The starting design is a 94-residue minibinder that rests its third strand, the loop after it and its second and third helices against a mostly helical face of the tail terminator from Mementomorivirus. All structures and binding effects described here are computed; none has been measured.

Target sequence: MTTRPITLEHADLGRLVSTLVVIDGVEAVPVNAYTIRPLADLNAEGWAEPSDAPEPEADGVRYPDVDVTLTGIDSHPFAIIKAVSDGLRAAGVGARERDEFRDEALGGDYDNVIQTAMRWVNVS

Starting design: SPSSSKNKVVVAEVYERGGNIIFMIITKVGVVFRETMSPKMLKELIEYYEEKYGKPAKSAADLILFLPEMWRKELEDKGVDFDKFMKSLRKLLQ

The two are predicted to dock like this:
């Protein structure tokens, strides 16, 4: 079974954070403890993954002049955290802020590491 | 001297607080290393240790030694003489 994290947004109904699963070749998303709905049906109702359109966080990236390349490095979450922290350090970001980054990144799962990195620096 | 006090480890521990795991290393001058992580990230740390050393961590002491190696520059920014600090830490954890 192939799975990945998914976030869906709806203009009127808010946000759904869940898991994309493939069941018999059909992409579906659990929407609560009892119900799994096809992704296509959710899309038709106005739910969509955040698009390539600018995110408010893209304009609000905390240190947008700090560039960290994650492609081609060890994808282990501690390697990612180290790379971002080193990038912040190289740009002159202080120890208090680097500690804040590490606490934020370490507070959840692997997906949280990626999301935190993207909120703090310009990731490629 | 005050600089040698920064390298003299008096506490090195891992404990749970609020659903998170906290690694804490204290010298005579105070806390010089603290890392807080979720249980999921603790699992990732254990796996990262095994990837780096080719063998499983034998105890919490292995992880307590591993984390400062990863963050050497951060400790040196605080005025820690890393080699003396690690020697003191290893002695404490014997």
């Amino acid at each position: 079974m192939t799975t990945r994290p998914i976030t869906l947004e709806h203009a009127d109904l808010g946000r759904l954070v869940s898991t994309l699963v493939v069941i018999d070749g059909v992409e579906a998303v659990p929407v609560n403890a009892y119900t799994i709905r096809p992704l296509a049906d959710l899309n038709a109702e106005g739910w969509a993954e955040p698009s390539d359109a600018p995110e408010p966080e893209a304009d609000g990236v905390r240190y947008p002049d700090v560039d960290v390349t994650l492609t081609g490095i060890d994808s282990h979450p501690f390697a990612i955290i180290k790379a971002v922290s080193d990038g912040l350090r190289a740009a002159g970001v202080g120890a208090r802020e680097r500690d804040e980054f590490r606490d934020e990144a370490l507070g959840g799962d692997y997906d949280n590491v990626i999301q935190t990195a993207m909120r703090w620096v310009n990731v490629s | 001297s005050p600089s040698s006090s920064k390298n003299k480890v008096v506490v090195a521990e891992v404990y749970e607080r609020g659903g998170n795991i906290i690694f804490m290393i204290i010298t005579k001058v105070g806390v010089v290393f603290r890392e807080t992580m979720s249980p999921k990230m603790l699992k990732e740390l254990i796996e990262y240790y095994e990837e780096k050393y080719g063998k499983p961590a034998k105890s919490a002491a292995d992880l307590i030694l591993f984390l400062p190696e990863m963050w050497r520059k951060e400790l040196e920014d605080k005025g820690v003489d890393f080699d003396k600090f690690m020697k003191s830490l290893r002695k404490l954890l014997q």

Binder Met37, Met41, Leu45, Tyr48 and Met70 gather around target Phe78, while binder Ser38 makes a backbone-to-backbone hydrogen bond with target Leu106. Binder Glu35, Glu74 and Asp77 form salt bridges with target arginines. Each design below edits the template, meaning the best binder so far.

## Design 1: E44P

Problem: What does E44P do in the second helix?

Solution: It is predicted to bind far worse. Binder Glu44 hydrogen-bonds to target His76 through a backbone contact and touches target Pro77 and Phe78; proline keeps only Phe78. The binder shifts and loses its backbone bond to target Leu106, plausibly because proline distorts the helix.

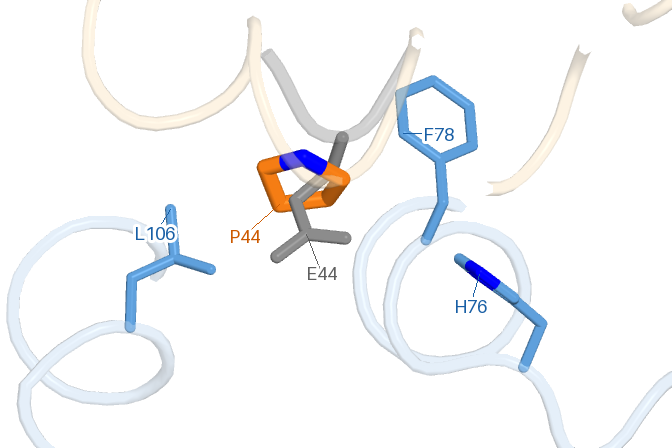
E44P with target His76, Phe78 and Leu106, showing the old side chain in gray, the new one in orange and target residues in blue. In every panel, a dashed line is a polar contact in that particular model; the text counts only contacts that most of the models share.

## Design 2: F33M+E35Q+T36N

Problem: How does the third strand take F33M+E35Q+T36N?

Solution: The design is predicted to bind worse. Neutral binder Gln35 loses the salt bridge to target Arg102, and in the shifted pose binder Met41 leaves target Phe78. The other edited positions hardly reach the target, so the lost charge is a likely, though unisolated, cause.

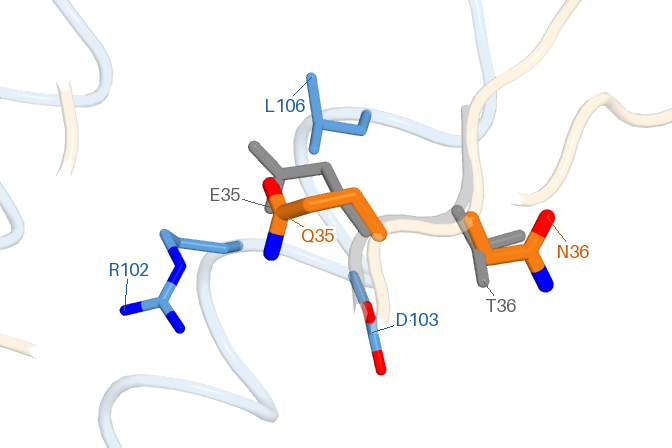
T36N and E35Q beside target Arg102, Asp103 and Leu106.

## Design 3: S38G

Problem: What happens with S38G in the loop?

Solution: Predicted binding is far worse. Binder Ser38 hydrogen-bonds to the backbones of target Leu106 and Gly108, whereas glycine only grazes Leu106. Removing the hydroxyl and adding flexibility probably loosens this anchor.

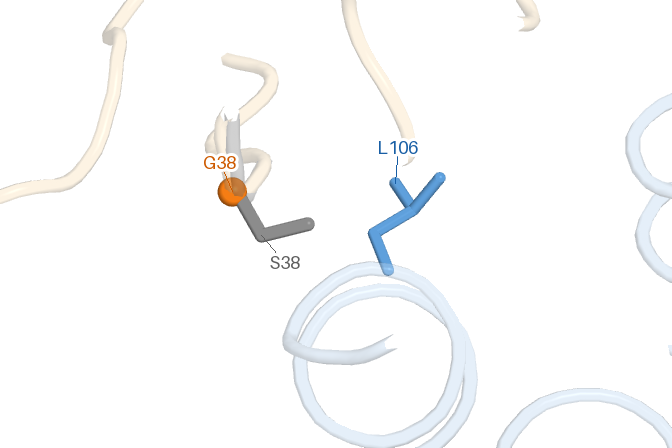
S38G beside target Leu106.

## Design 4: R34K+M37K+L45V

Problem: What comes of R34K+M37K+L45V, spanning strand and helix?

Solution: It is predicted to bind far worse, with no reliable placement on the target. In the template, binder Arg34 pairs with target Asp103, and binder Met37 and Leu45 cover target Phe78. Adding a charge and shortening a side chain may spoil that hydrophobic patch.

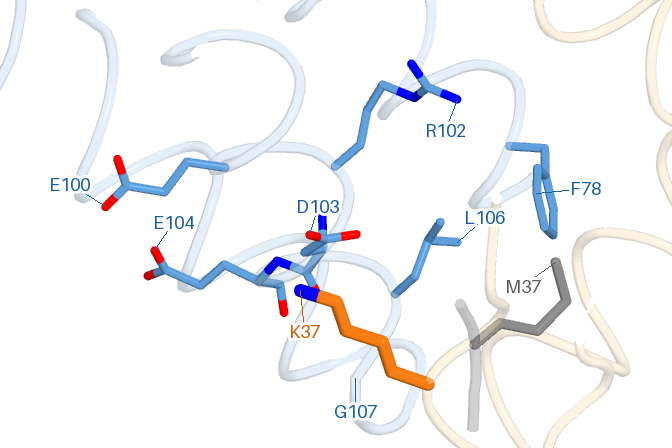
M37K overlaid on the template's pose, near target Phe78, Arg102, Asp103 and Leu106.

## Design 5: T36R+E44F+E47S

Problem: How does T36R+E44F+E47S fare?

Solution: Modelled binding is far worse, and the pose is uncertain. Binder Thr36 and Glu47 only skim the target in the template, while Glu44 sits against target His76, Pro77 and Phe78. A bulky ring may not fit there, though any of the edits could contribute.

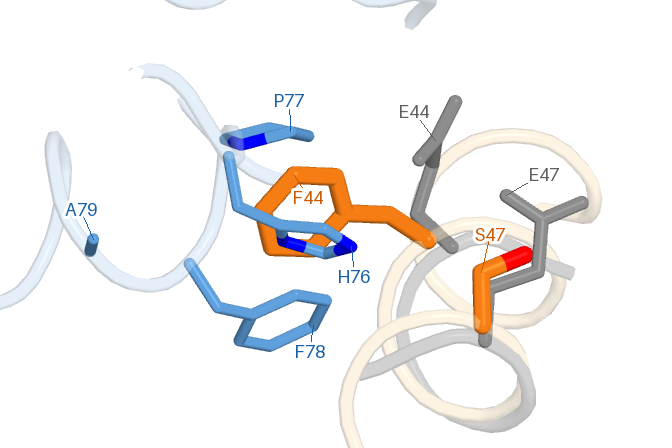
E44F and E47S overlaid on the template's pose, with target His76, Pro77, Phe78 and Ala79.

## Design 6: E35K+E51K+E74D

Problem: What if E35K+E51K+E74D replaces three glutamates?

Solution: The result is predicted to bind far worse. Binder Lys51 pairs with target Asp74, and binder Lys35 pairs with target Asp99 but faces positive Arg102. The shorter binder Asp74 trades target Arg89 for Arg102. The pose moves, costing packing on target Phe78, Ile81 and Lys82, which may outweigh the new salt bridges.

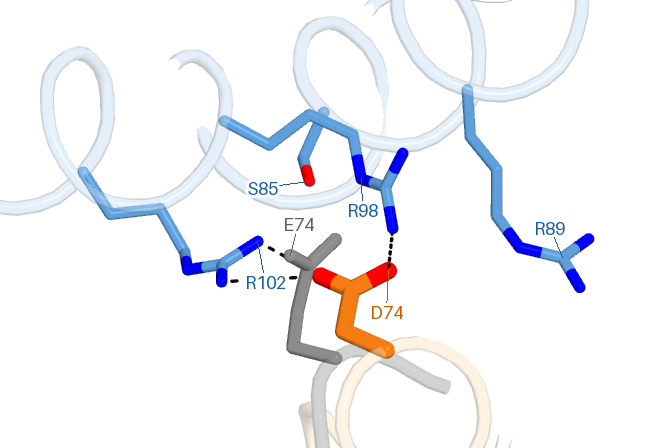
E74D among target Ser85, Arg89, Arg98 and Arg102.

## Design 7: E51R

Problem: What does E51R do on its own?

Solution: It is predicted to bind better and becomes the template. Binder Glu51, on the second helix, sits near the similarly negative target Asp74; arginine turns that likely repulsion into a salt bridge. Binder Glu44 also gains a hydrogen bond to target His76.

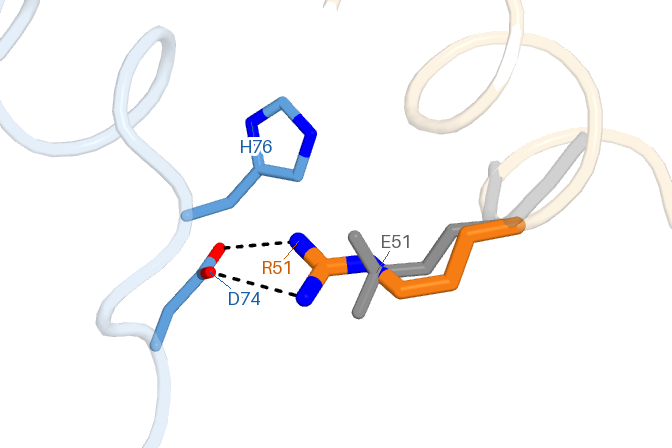
E51R beside target Asp74 and His76.

## Design 8: M24L+W71F+K73N

Problem: Where does M24L+W71F+K73N lead?

Solution: This design is predicted to bind better, and its edits join E51R in the template. On the third helix, binder Phe71 keeps tryptophan's contacts with target Ile81 and Arg102 but releases Lys82 and Ser85. Binder Asn73 hydrogen-bonds to target Asp86 and removes a positive charge beside target Arg89. Elsewhere, binder Tyr48 bonds to target Asp74 and binder Leu67 reaches target Phe78. Binder position 24 has no lasting target contact before or after. No edit can be credited alone.

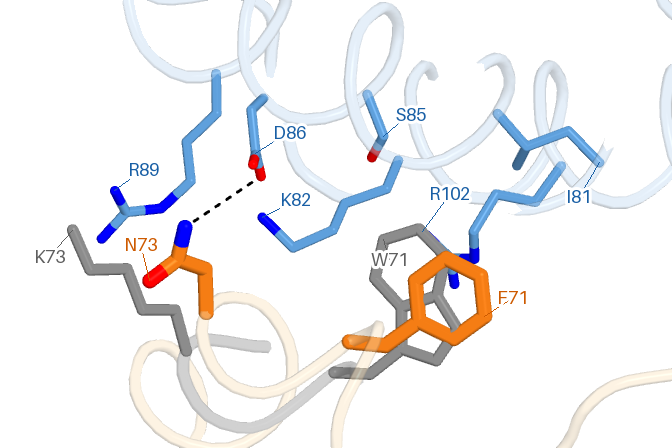
W71F and K73N with target Ile81, Lys82, Ser85, Asp86, Arg89 and Arg102.

## Design 9: E35L+F71L+D77F

Problem: What is the effect of E35L+F71L+D77F?

Solution: Predicted binding is far worse, and no dependable pose emerges. The edits remove binder Phe71's ring and two acids that pair with target Arg89, Arg98 and Arg102. Hydrophobic replacements probably leave those arginines short of partners.

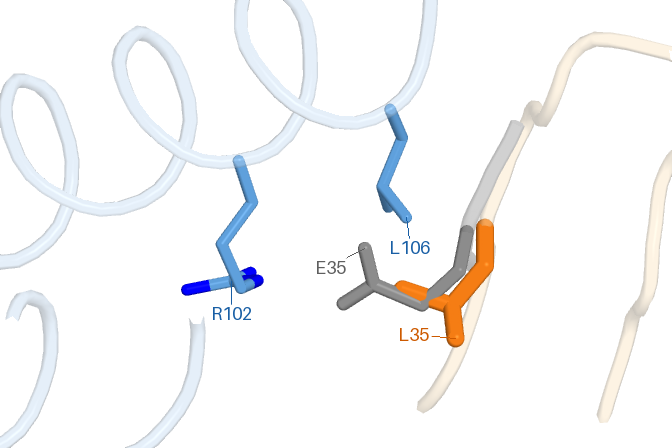
E35L overlaid on the template's pose, with target Arg102 and Leu106.

## Design 10: R51K+L67F+E74K

Problem: How do the helices respond to R51K+L67F+E74K?

Solution: The design is predicted to bind far worse. Binder Lys51 and Phe67 keep their predecessors' partners. Binder Lys74 gains target Asp99 but loses salt bridges to target Arg98 and Arg102, and the pose shifts. A positive charge beside that Arg102 is the likeliest culprit.

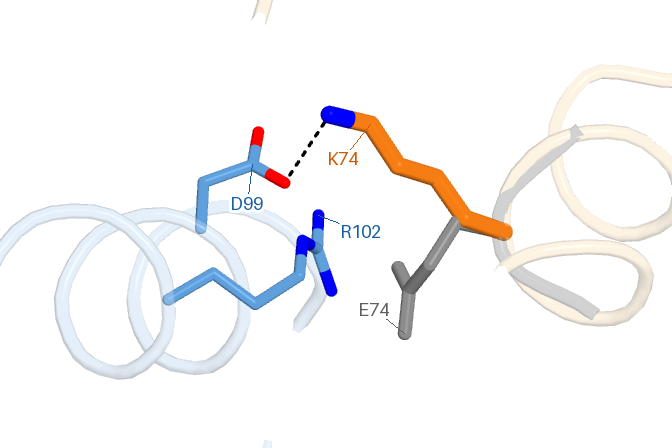
E74K with target Asp99 and Arg102.

## Design 11: E35Y+S38T+Y48M

Problem: What follows from E35Y+S38T+Y48M?

Solution: Binding is expected to be far worse. Binder Thr38 preserves serine's loop contacts. However, binder Tyr35 touches target Arg102 without a salt bridge, and binder Met48 lacks the hydroxyl that bonds to target Asp74. These polar losses may explain the displaced pose.

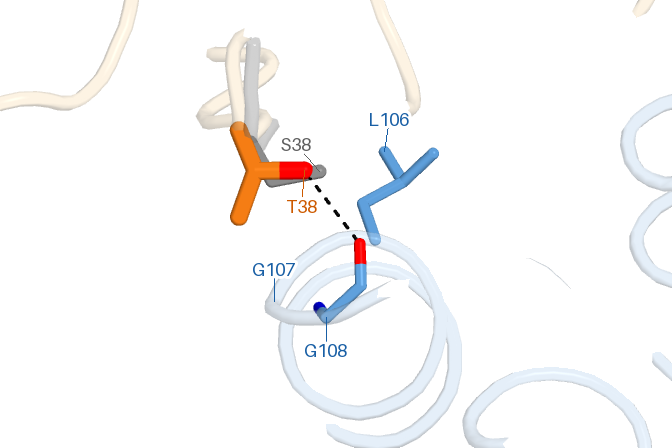
S38T against target Leu106, Gly107 and Gly108.

## Design 12: T36V+M37I+F71Q

Problem: How does T36V+M37I+F71Q compare with the template?

Solution: It is predicted to bind far worse. Binder Val36 remains peripheral, but binder Ile37 loses target Phe78 and binder Gln71 loses target Ile81 as the pose changes. Isoleucine probably lacks methionine's reach, and polar glutamine seems a poor substitute for a ring.

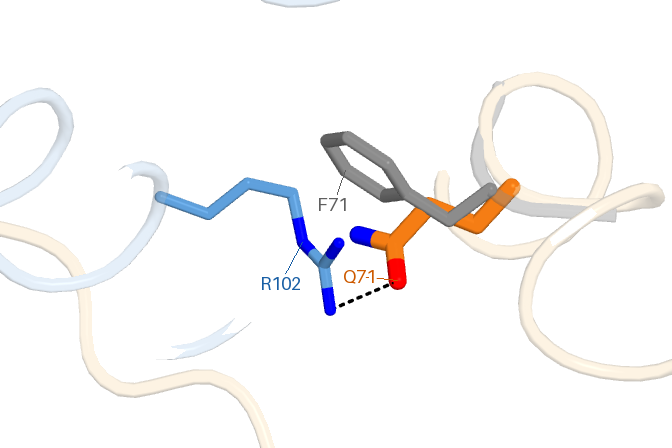
F71Q beside target Arg102.

## Design 13: K40H+E47T+N73K

Problem: What about the polar swaps K40H+E47T+N73K?

Solution: Together they are predicted to bind worse. Binder His40 still touches target Asp109, binder Thr47 retains the template's hydrogen bond to target His76, and binder Lys73 forms a salt bridge with target Asp86. These contacts don't explain the decline, although the binder shifts and its Tyr48 loses the bond to target Asp74.

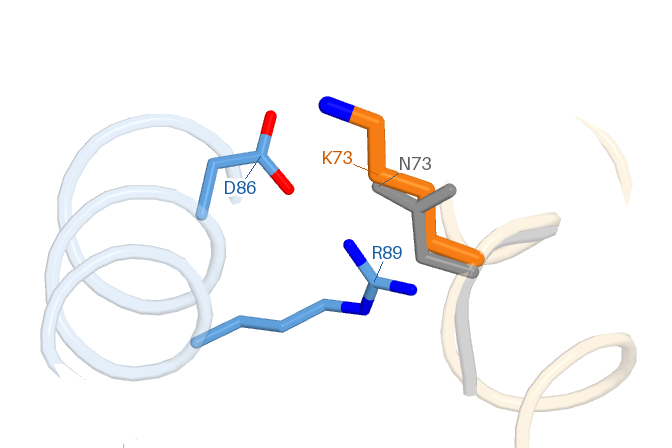
N73K with target Asp86 and Arg89.

## Design 14: M37V+F71Q+E74D

Problem: What do the smaller side chains of M37V+F71Q+E74D do?

Solution: Computed binding is far worse. Binder Val37 and Met41 lose target Phe78, and binder Gln71 hydrogen-bonds to target Arg102 but leaves Ile81. Binder Asp74 keeps glutamate's salt bridges, which points toward lost hydrophobic packing as a cause.

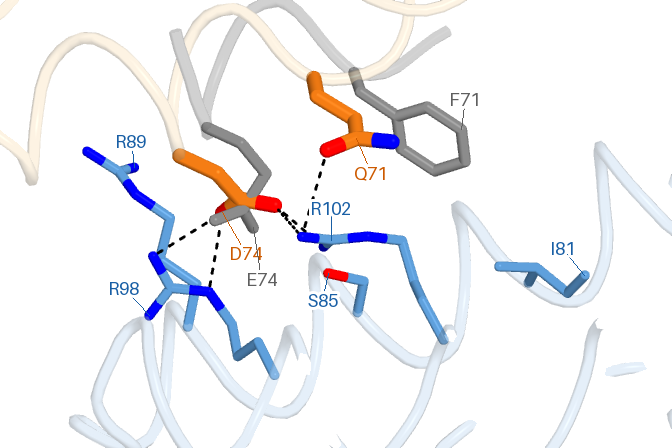
E74D and F71Q with target Ile81, Ser85, Arg89, Arg98 and Arg102.

## Design 15: T36S+L45M+E47A

Problem: How does T36S+L45M+E47A turn out?

Solution: This combination is predicted to bind far worse. Binder Ser36 stays marginal and binder Met45 still meets target Phe78, but binder Ala47 cannot keep the bond to target His76. The binder repositions, with its Lys28 now meeting target Ala33 and its Tyr48 no longer bonding to target Asp74. The lost hydrogen bonds may help set its orientation.

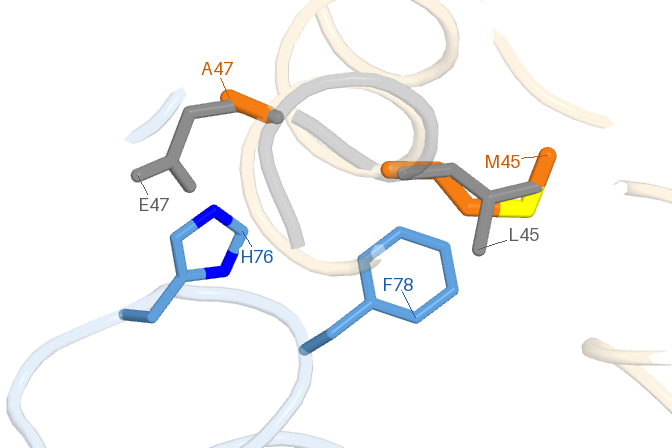
L45M and E47A beside target His76 and Phe78.

## Design 16: E35D+K40E+R51E

Problem: What happens when E35D+K40E+R51E adds negative charge?

Solution: The design is predicted to bind worse. Binder Asp35 keeps the salt bridge to target Arg102. Binder Glu40 now rests on acidic target Asp109, and binder Glu51 again faces target Asp74. Repulsion is a reasonable explanation, consistent with Design 7.

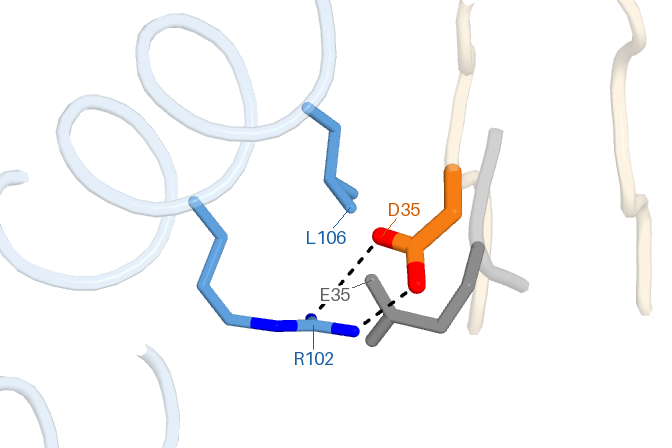
E35D with target Arg102 and Leu106.

## Design 17: T36P

Problem: What does T36P do in the third strand?

Solution: Predicted binding is worse. Binder Thr36 only brushes target Leu106, while proline settles against target Asp103. The pose shifts, and binder Glu35 and Glu74 stop packing against target Arg102, perhaps because proline bends the strand.

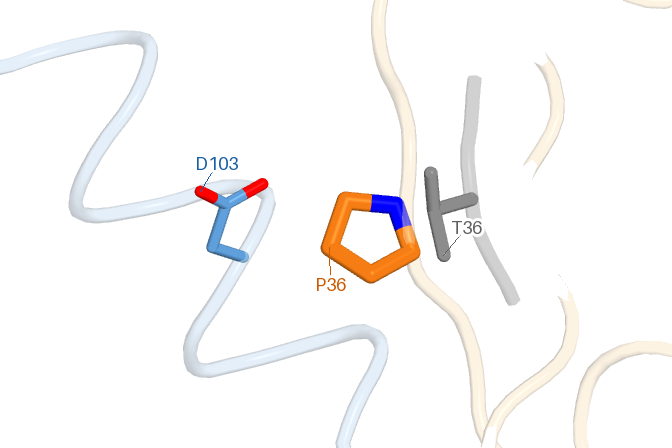
T36P beside target Asp103.

## What the target wants

The best overall is Design 8, which carries M24L+E51R+W71F+K73N. It is predicted to bind better than the start, with a confidently modelled interface.

Final design: SPSSSKNKVVVAEVYERGGNIIFLIITKVGVVFRETMSPKMLKELIEYYERKYGKPAKSAADLILFLPEMFRNELEDKGVDFDKFMKSLRKLLQ

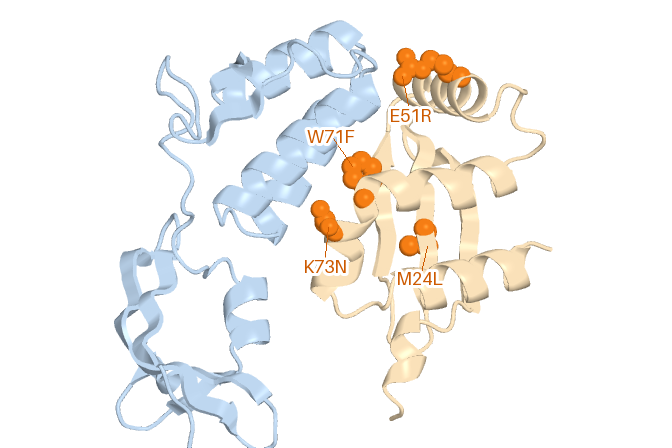
The final complex, with the target in pale blue, the binder in pale orange and side chains changed from the start as orange spheres.

The predictions favor a hydrophobic center: binder Met37, Met41, Leu45, Tyr48, Leu67 and Met70 around target Phe78, and an aromatic ring at binder position 71 against target Ile81. Beside it, they favor binder Ser38 holding the target backbone at Leu106 and Gly108.

Around that center, they favor matched polar partners. Acids at binder positions 35, 74 and 77 meet the target's cluster of Arg89, Arg98 and Arg102. Binder Glu44 and Glu47 engage target His76, and binder Asn73 bonds to target Asp86. Target Asp74 takes a hydrogen bond from binder Tyr48 and a salt bridge from binder Arg51, the only gain traced to a single edit.

The predictions disfavor proline at binder positions 36 and 44, and glycine at 38. Less directly, the combined edits argue against shortening or charging binder Met37, making position 71 polar, removing the acids that face arginines, or placing like charges together. A new salt bridge does not ensure better predicted binding when the binder moves and gives up other contacts.